Side-chain swaps in a nanobody against a Rhizobium cupin

The target was a cupin domain-containing protein from Rhizobium leguminosarum: MATALKVELASLRQGDGLTAAFEGRAHEAPVSFFEVDMKEGGSVPLHRHPYAELWIVADGEVAFTVDGESGPARIGEVVIVPAGIAHCFQNTGRGRLQMTCIHASDTFITEWL

The starting nanobody, numbered sequentially along its chain, was: QVQLVESGGGLVQAGGSLTLSCVASGRTFRIKEMGWFRQAPGKEREFVAAIIWSSGSTNYADSVKGRFTISRDDAKNTVYLQMNSLKPEETAVYYCAADLFGLGIRSFEDDNYWGQGTQVTVSS

In silico complex, binder last:
Amino acid sequence: MATALKVELASLRQGDGLTAAFEGRAHEAPVSFFEVDMKEGGSVPLHRHPYAELWIVADGEVAFTVDGESGPARIGEVVIVPAGIAHCFQNTGRGRLQMTCIHASDTFITEWL
Amino acid sequence: QVQLVESGGGLVQAGGSLTLSCVASGRTFRIKEMGWFRQAPGKEREFVAAIIWSSGSTNYADSVKGRFTISRDDAKNTVYLQMNSLKPEETAVYYCAADLFGLGIRSFEDDNYWGQGTQVTVSS
């Protein structure tokens, strides 16, 4: 490979927000991700995907519920959400939550519950 | 990018009705969800109603269920809020919001596109 392909995260944001969304389909990549940047007290309600999802906490603290089981996750931890399993999360830390959410699909597919 | 323009606000007597409209322009083919929020003076902005563009599924704040109806016109890239049986406490600026990422319009409010708002005043 002679030259790496690069995309600016800033070009993957919407509105005035800091969360970025990458769908691998547009780039012939088999994965998609959100670079989540969520304010204190923010949350995502219960949903599921037909594929697995990984959460990597870069800064802050998140409270999750996965398959009805709750717990915290912090910097240095990976949360694994199996395909088809209902989940939600909330920023329970002080300040902004920064977390990468990797979706094992080239496009986002979400079923809100 | 997307621009949102609300219209239809105004003064109405308690028990009356209004229909709000929000027209989206720009890269509208990317819109995943649209909705309405409102902000009364001195209060935090609160969710009113939303519609998922692909499925037409709707969600409402408990305080407006049965009285307000959100709908869409795909061809005009427009969302409507029919407000019936209006109460004085529903006096607020009403804002249209759009989410192009599918993050959930309520979940990442800061990441929504926002209109400039339209004033609704409900007199006693």
């Amino acid at each position: 490979m002679a030259t790496a392909l690069k995309v600016e995260l800033a070009s993957l944001r919407q509105g005035d927000g800091l969360t970025a969304a990458f769908e691998g389909r547009a780039h012939e990549a088999p994965v998609s991700f959100f670079e989540v940047d969520m304010k204190e007290g923010g949350s995502v309600p219960l949903h599921r995907h037909p594929y697995a999802e990984l959460w990597i906490v870069a800064d802050g603290e998140v409270a999750f519920t996965v398959d009805g089981e709750s717990g915290p996750a912090r910097i240095g931890e990976v949360v694994i959400v199996p395909a088809g399993i209902a989940h939600c999360f909330q920023n329970t830390g002080r300040g902004r939550l920064q977390m990468t959410c990797i979706h094992a699909s080239d496009t986002f597919i979400t079923e809100w519950l | 990018q997307v621009q949102l323009v609300e219209s239809g606000g105004g003064l109405v007597q308690a028990g009356g009705s209004l229909t709000l409209s929000c027209v989206a322009s720009g890269r509208t083919f990317r819109i995943k969800e649209m909705g309405w929020f409102r902000q009364a003076p001195g209060k935090e902005r609160e969710f009113v109603a939303a519609i998922i563009w692909s499925s037409g599924s709707t969600n409402y704040a408990d305080s407006v269920k049965g009285r307000f109806t959100i709908s869409r016109d795909d061809a005009k890239n427009t969302v409507y809020l029919q407000m019936n049986s209006l109460k004085p406490e529903e006096t607020a600026v009403y804002y249209c919001a759009a989410d192009l990422f599918g993050l959930g319009i309520r979940s990442f409010e800061d990441d929504n596109y926002w209109g400039q708002g339209t004033q609704v005043t409900v007199s006693s």

The site combined a target loop around Gln14 with strands bearing Thr19, Phe34, Val36, Met38 and Val44, and the nanobody met it through CDR3. Swaps were in CDR3 unless noted. Every structure and binding effect here was a computed prediction, not a measurement.

The first design combined p.Gly102Asp and p.Phe108Tyr, and was predicted to bind far more weakly than the start. Binder Gly102 had made no steady contact, whereas Phe108 had rested against the target's Val36, Met38 and Val44. No reliable pose emerged. A hydroxyl might suit that greasy patch poorly, but either swap could have been responsible.

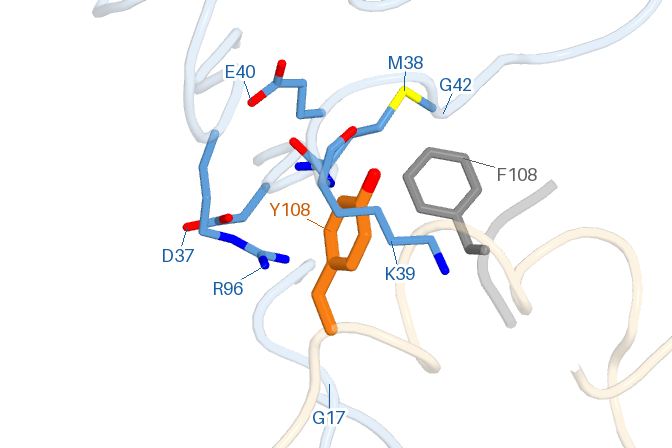
The p.Phe108Tyr variant laid onto the earlier pose near target Met38 and Lys39, with the old side chain gray, the new orange and target residues blue. In every panel, a dashed line is a polar contact in that particular model; only those that persist from model to model count as bonds in the text.

Per the model, p.Ser107Lys with p.Asp110His left recognition about intact. Serine had touched the target's Val44; the longer lysine also reached Phe34, His47 and Trp112. Histidine lay against target Lys39, as aspartate had. The added reach brought no net benefit, so the start remained the current lead.

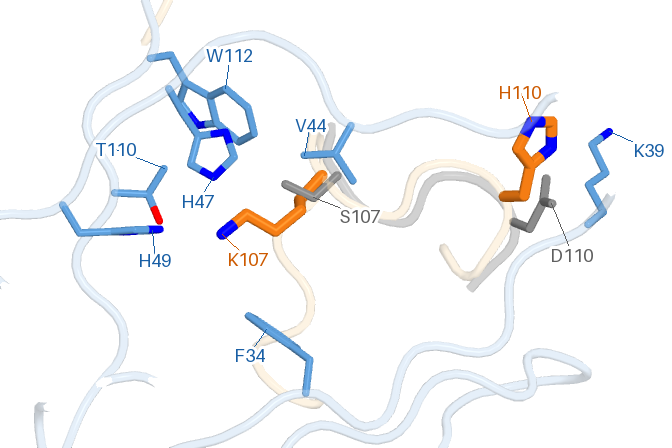
The p.Ser107Lys and p.Asp110His swaps near target Lys39, Val44 and Trp112, with the old binder laid onto the new pose.

With p.Leu100Asp in the sequence, expected affinity was essentially unchanged. Both residues hydrogen-bonded to target Gln14 through their own backbone, which probably explained the tolerance for such different side chains.

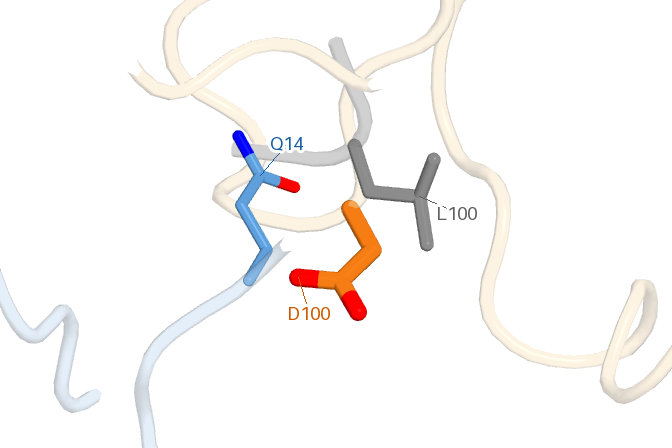
The p.Leu100Asp swap beside target Gln14.

The pair p.Asn112Lys and p.Tyr113Thr weakened predicted binding. Binder Asn112 had lacked a steady partner, but Tyr113 had covered the target's Gln14 and Gly15. Losing that ring was a plausible cause, although the design could not be placed with confidence and the swaps were not separated.

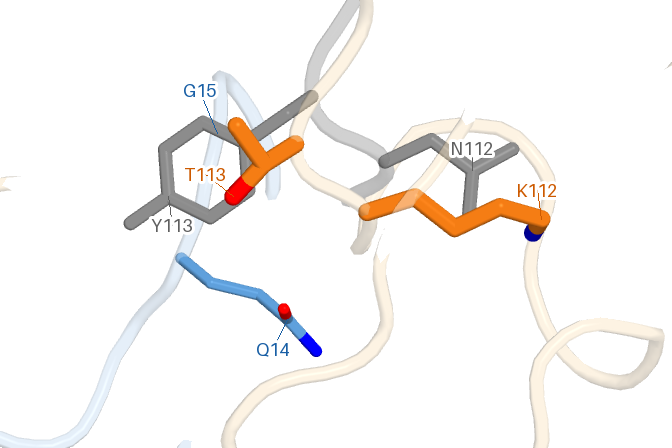
The p.Asn112Lys and p.Tyr113Thr swaps near target Gln14 and Gly15.

In the model, p.Asp111Gly made little difference to recognition. Glycine kept the backbone bond to target Gln14 but gave up the aspartate's contact with Gly17 and hydrogen bonds to Thr19. A new main-chain bond between binder Asp110 and target Asp16 may have compensated.

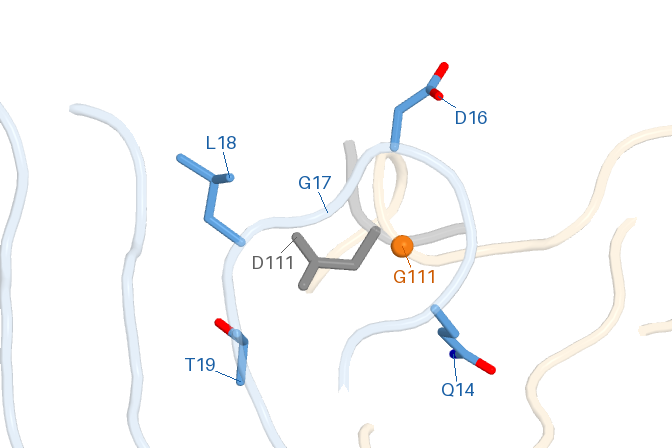
The p.Asp111Gly swap near target Gln14, Gly17 and Thr19.

Once p.Leu100Gln was in place, computed affinity stayed about level. The backbone bond to target Gln14 survived again, suggesting that the main chain did the work here. The start was still the current lead.

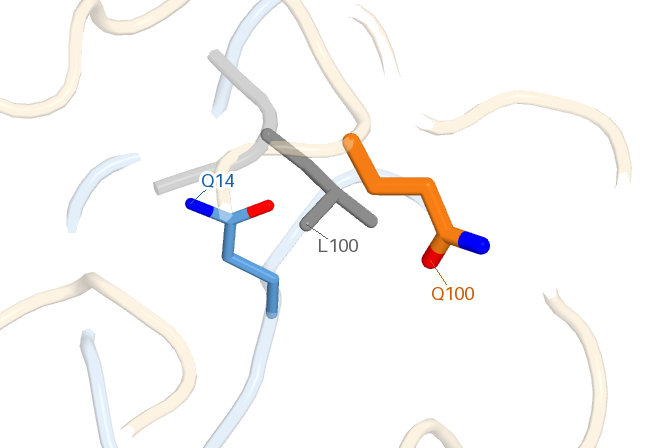
The p.Leu100Gln swap beside target Gln14.

The swap p.Ser107Phe strengthened predicted binding. Where serine had met the target's Val44, phenylalanine lay against Pro45 and Trp112. An aromatic face suits proline and tryptophan rings, and probably buried nonpolar surface more favorably than serine or lysine could. This design became the current lead.

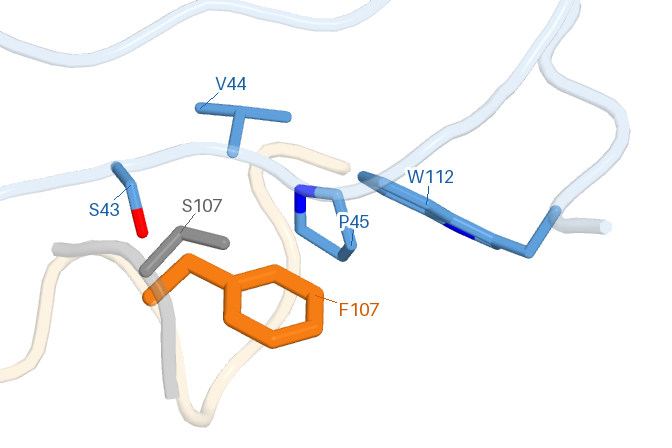
The p.Ser107Phe swap near target Val44, Pro45 and Trp112.

Per the model, p.Ser57Lys in CDR2 together with p.Leu103Ile left recognition much as it was. Position 57 stayed clear of the target. Binder Leu103 had touched target Thr19 and Phe34, while isoleucine touched Phe34 and the target's own Phe108, apparently an even hydrophobic trade. Neither swap was kept.

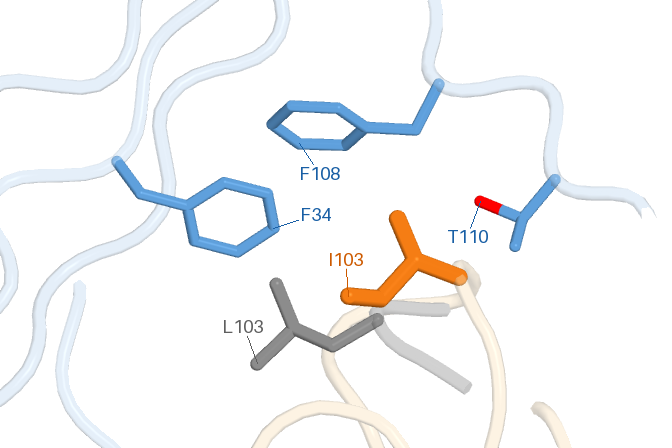
The p.Leu103Ile swap near target Phe34 and Phe108, with the old binder laid onto the new pose.

With p.Gly102Arg and p.Asp110Gln, expected affinity fell steeply, and the model found no convincing arrangement. Binder Gly102 had only grazed target Trp112, and Asp110 had shared a main-chain bond with target Gly17. As histidine had been tolerated at 110, I suspected that the loop needed glycine's smallness or flexibility at 102, though this was unproven.

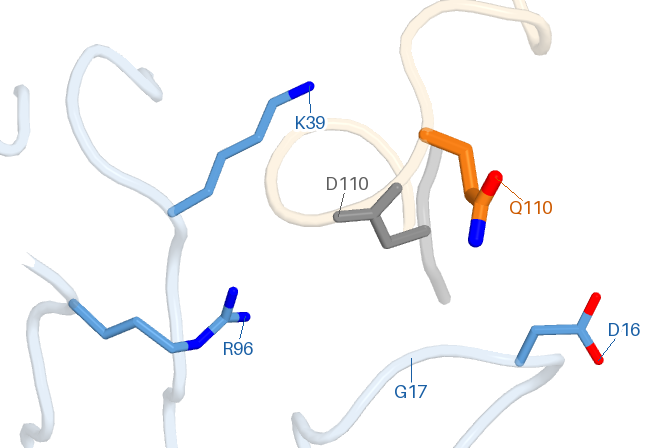
The p.Asp110Gln swap near target Gly17 and Lys39.

Together, p.Leu100Glu and p.Phe101Val improved predicted binding. Glutamate retained the backbone bond to target Gln14. Phenylalanine had contacted the target's Arg13, Gln14, Ala20 and Ala21; valine sat against Leu12, Arg13 and Gln14. The pose shifted: binder Ala98 bonded to Gln14 as Asp99 let go, and Leu103 left target Phe34 while gaining Gln14 and Ala20. The smaller valine may have allowed this reseating, but neither swap was tested alone. Both joined Phe107 in the current lead.

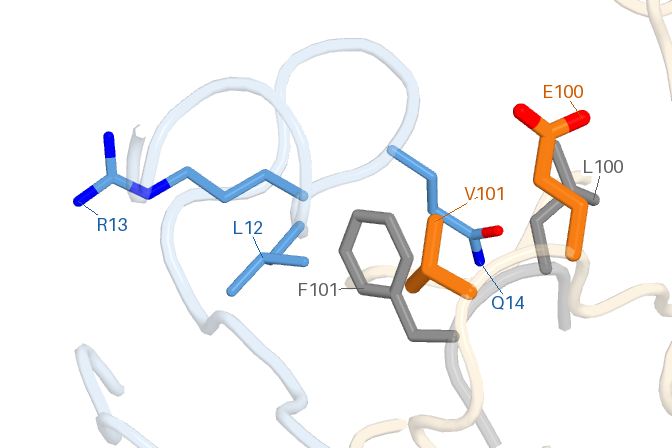
The p.Leu100Glu and p.Phe101Val swaps near target Leu12, Arg13 and Gln14, with the old binder laid onto the new pose.

On its own, p.Leu103Ile left modelled recognition roughly intact. Isoleucine held the target's Gln14 and Thr19 but lost leucine's contacts with Ala20 and Ala21. Either branched hydrocarbon seemed adequate, and leucine stayed.

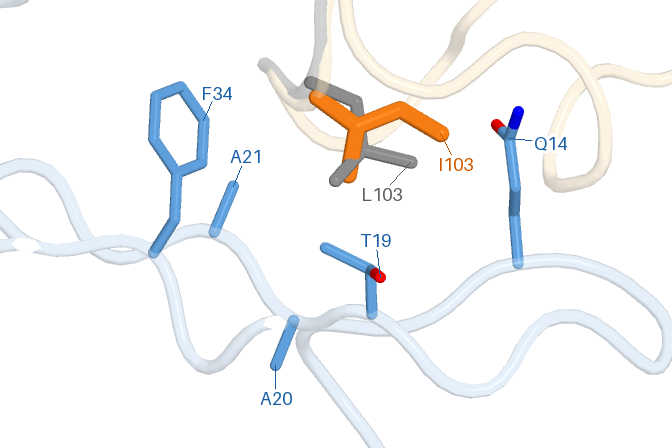
The p.Leu103Ile swap near target Gln14, Thr19, Ala20 and Ala21.

Once p.Asn59Tyr in CDR2 and p.Val101Tyr were introduced, computed affinity was far lower. Position 59 lost a glancing contact with target Trp112. Tyr101 kept valine's partners, reached target Ala21 and hydrogen-bonded to the backbone of Leu12, Arg13 and Gln14. Yet binder Ala98 and Leu103 both lost Gln14. The bulkier ring may have undone the new seating, though the contacts did not explain so large a drop.

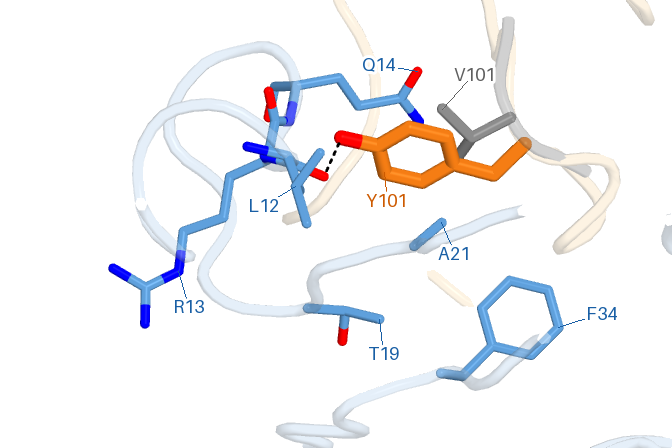
The p.Val101Tyr swap near target Leu12, Arg13 and Gln14, with the old binder laid onto the new pose.

Alone, the CDR2 swap p.Ser57Lys left predicted binding about the same. Neither side chain engaged the target steadily, so the added charge had no evident partner. The current lead stood.

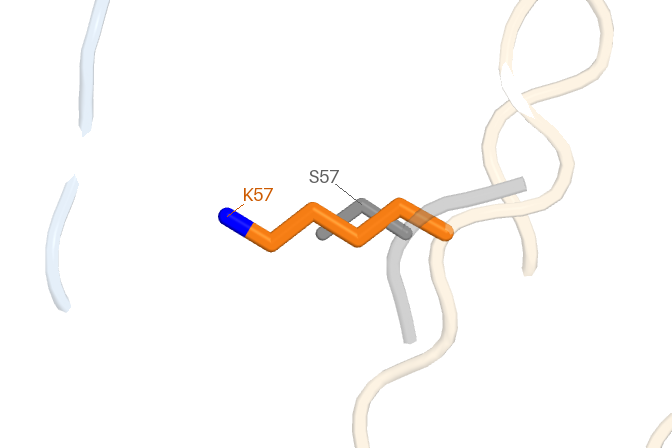
The p.Ser57Lys swap, with no target residue near enough to draw.

Per the model, p.Arg106Ile with p.Phe108Leu severely impaired recognition. Binder Arg106 had leaned on target Trp112, and Phe108 had nestled among the target's Thr19, Phe34, Val36, Met38 and Val44. No trustworthy pose remained. Leucine may have underfilled that pocket, or arginine's contact with the indole may have mattered.

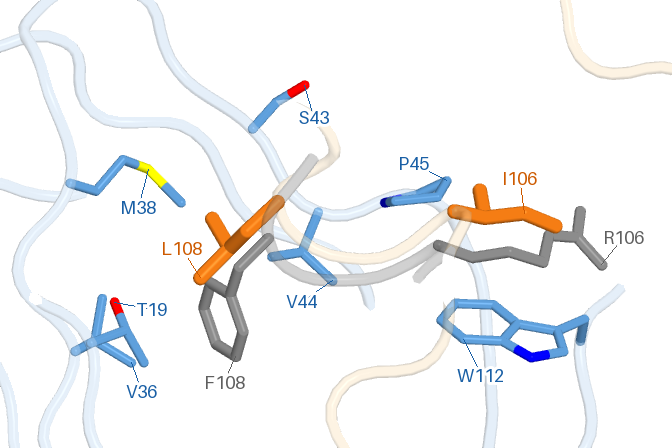
The p.Arg106Ile and p.Phe108Leu swaps near target Val36, Met38 and Trp112.

With p.Glu100Leu and p.Phe108Tyr, expected affinity was lower. Leucine preserved the backbone bond to target Gln14 and tyrosine kept phenylalanine's neighbors, but binder Ala98 and Asp111 lost bonds to target Gln14 and Thr19, respectively. Burying a hydroxyl seemed the likelier cost, given the earlier tolerance at 100, though glutamate might have contributed in this pose.

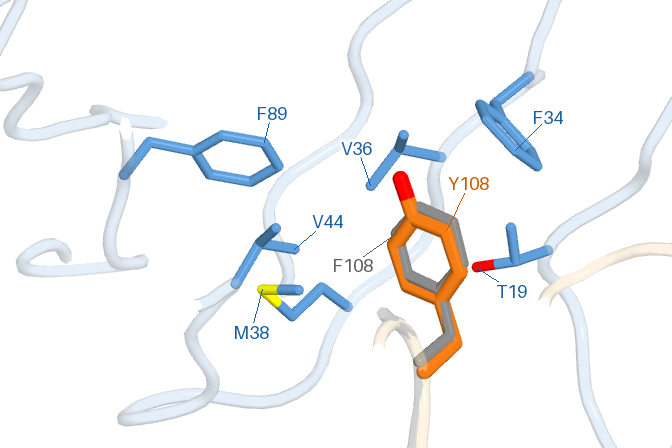
The p.Phe108Tyr swap among target Phe34, Val36, Met38 and Val44.

The single swap p.Phe108Lys greatly weakened predicted binding. Lysine retained the target's Thr19 and Met38, lost Phe34, Val36 and Val44, and brought its positive charge near target Arg96. Lost hydrophobic burial and charge repulsion probably both counted. This isolated binder position 108 as important.

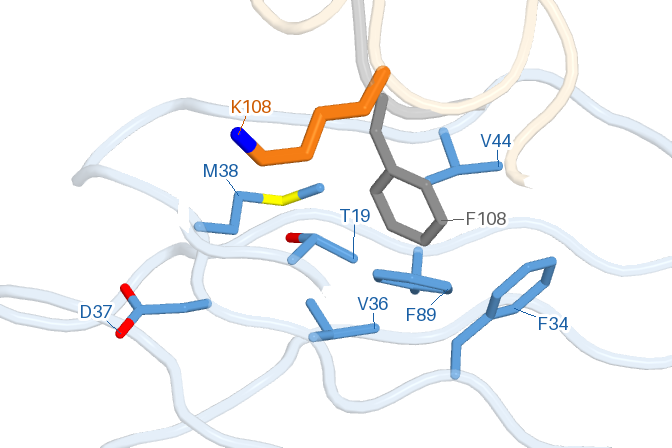
The p.Phe108Lys swap near target Thr19, Phe34, Val36 and Met38.

In the model, p.Ala98Pro with p.Leu103Ala badly impaired recognition. Proline, which has no amide hydrogen to donate, lost the backbone bond to target Gln14. Alanine gave up leucine's hold on the target's Gln14, Thr19, Ala20 and Ala21, merely brushing Thr110 and Trp112. The binder shifted, and its Val101 left target Leu12 and Arg13. Either swap could have loosened this edge.

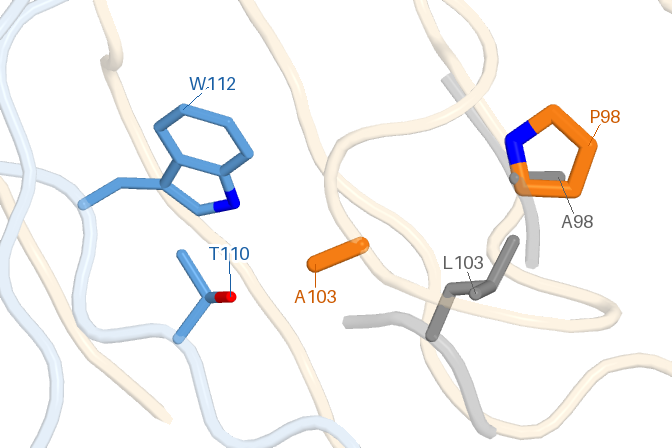
The p.Ala98Pro and p.Leu103Ala swaps with target Thr110 and Trp112, the old binder laid onto the new pose.

Once p.Lys32Arg was in CDR1, computed affinity was about unchanged. Both residues formed a salt bridge with target Glu23, so either positive group appeared to serve. Lysine was retained.

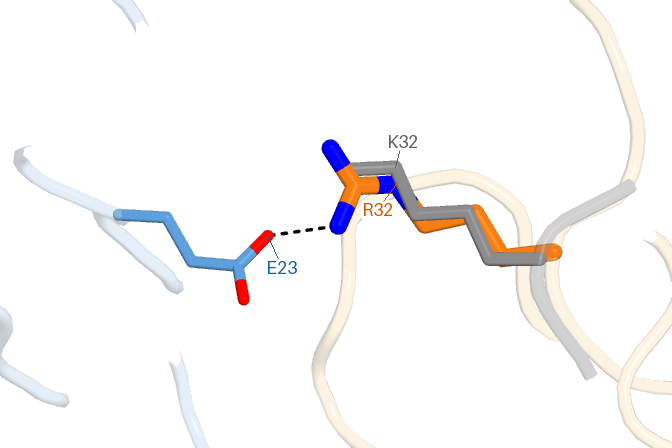
The p.Lys32Arg swap beside target Glu23.

The pair p.Phe107Ile and p.Phe108Asn sharply weakened predicted binding. Binder Phe107 had spanned the target's Phe34, Val44, His47, Thr110 and Trp112, next to Phe108 in its pocket. Without those rings the pose was uncertain. Small, polar asparagine was probably a poor filler, although isoleucine's share was unknown.

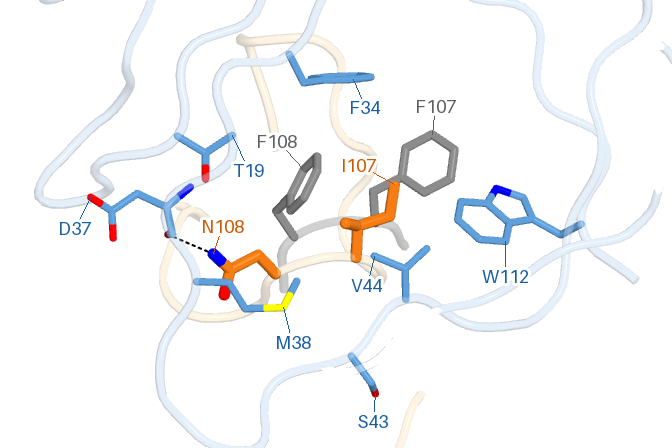
The p.Phe107Ile and p.Phe108Asn swaps near target Phe34, Met38, Val44 and Trp112.

The best design carried p.Leu100Glu, p.Phe101Val and p.Ser107Phe. It was predicted to bind far better than the start, with moderate confidence in its interface: QVQLVESGGGLVQAGGSLTLSCVASGRTFRIKEMGWFRQAPGKEREFVAAIIWSSGSTNYADSVKGRFTISRDDAKNTVYLQMNSLKPEETAVYYCAADEVGLGIRFFEDDNYWGQGTQVTVSS

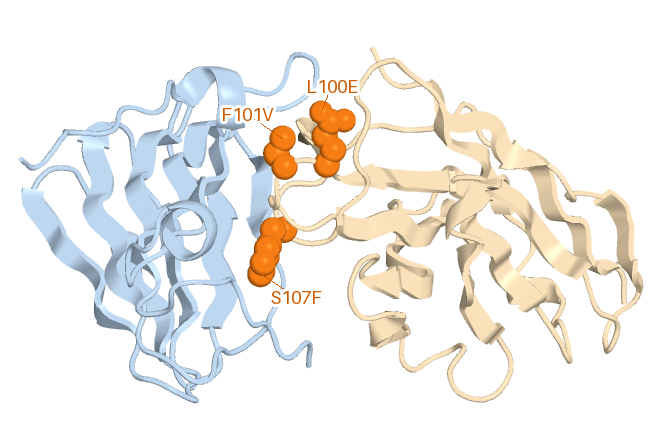
The final complex, with the target pale blue, the binder pale orange and side chains differing from the start as orange spheres.

Above all, the predictions favored neighboring phenylalanines on the binder: one at 108 in the pocket lined by target Phe34, Val36, Met38 and Val44, and one at 107 against target Trp112. Along the target's Gln14 loop they favored backbone bonds from binder positions 98, 100 and 111, a compact valine at 101 (tested together with Glu100), and leucine or isoleucine at 103. Lysine or arginine at binder 32 matched target Glu23, and Asp110 paired with target Lys39, though it had seemed replaceable earlier.

The clearest thing to avoid was lysine at binder 108, and every other replacement there also belonged to a design predicted to be weaker. On evidence from paired swaps only, the predictions also favored keeping the binder's Ala98, Gly102, Arg106 and Tyr113, and avoiding tyrosine at 101 or alanine at 103.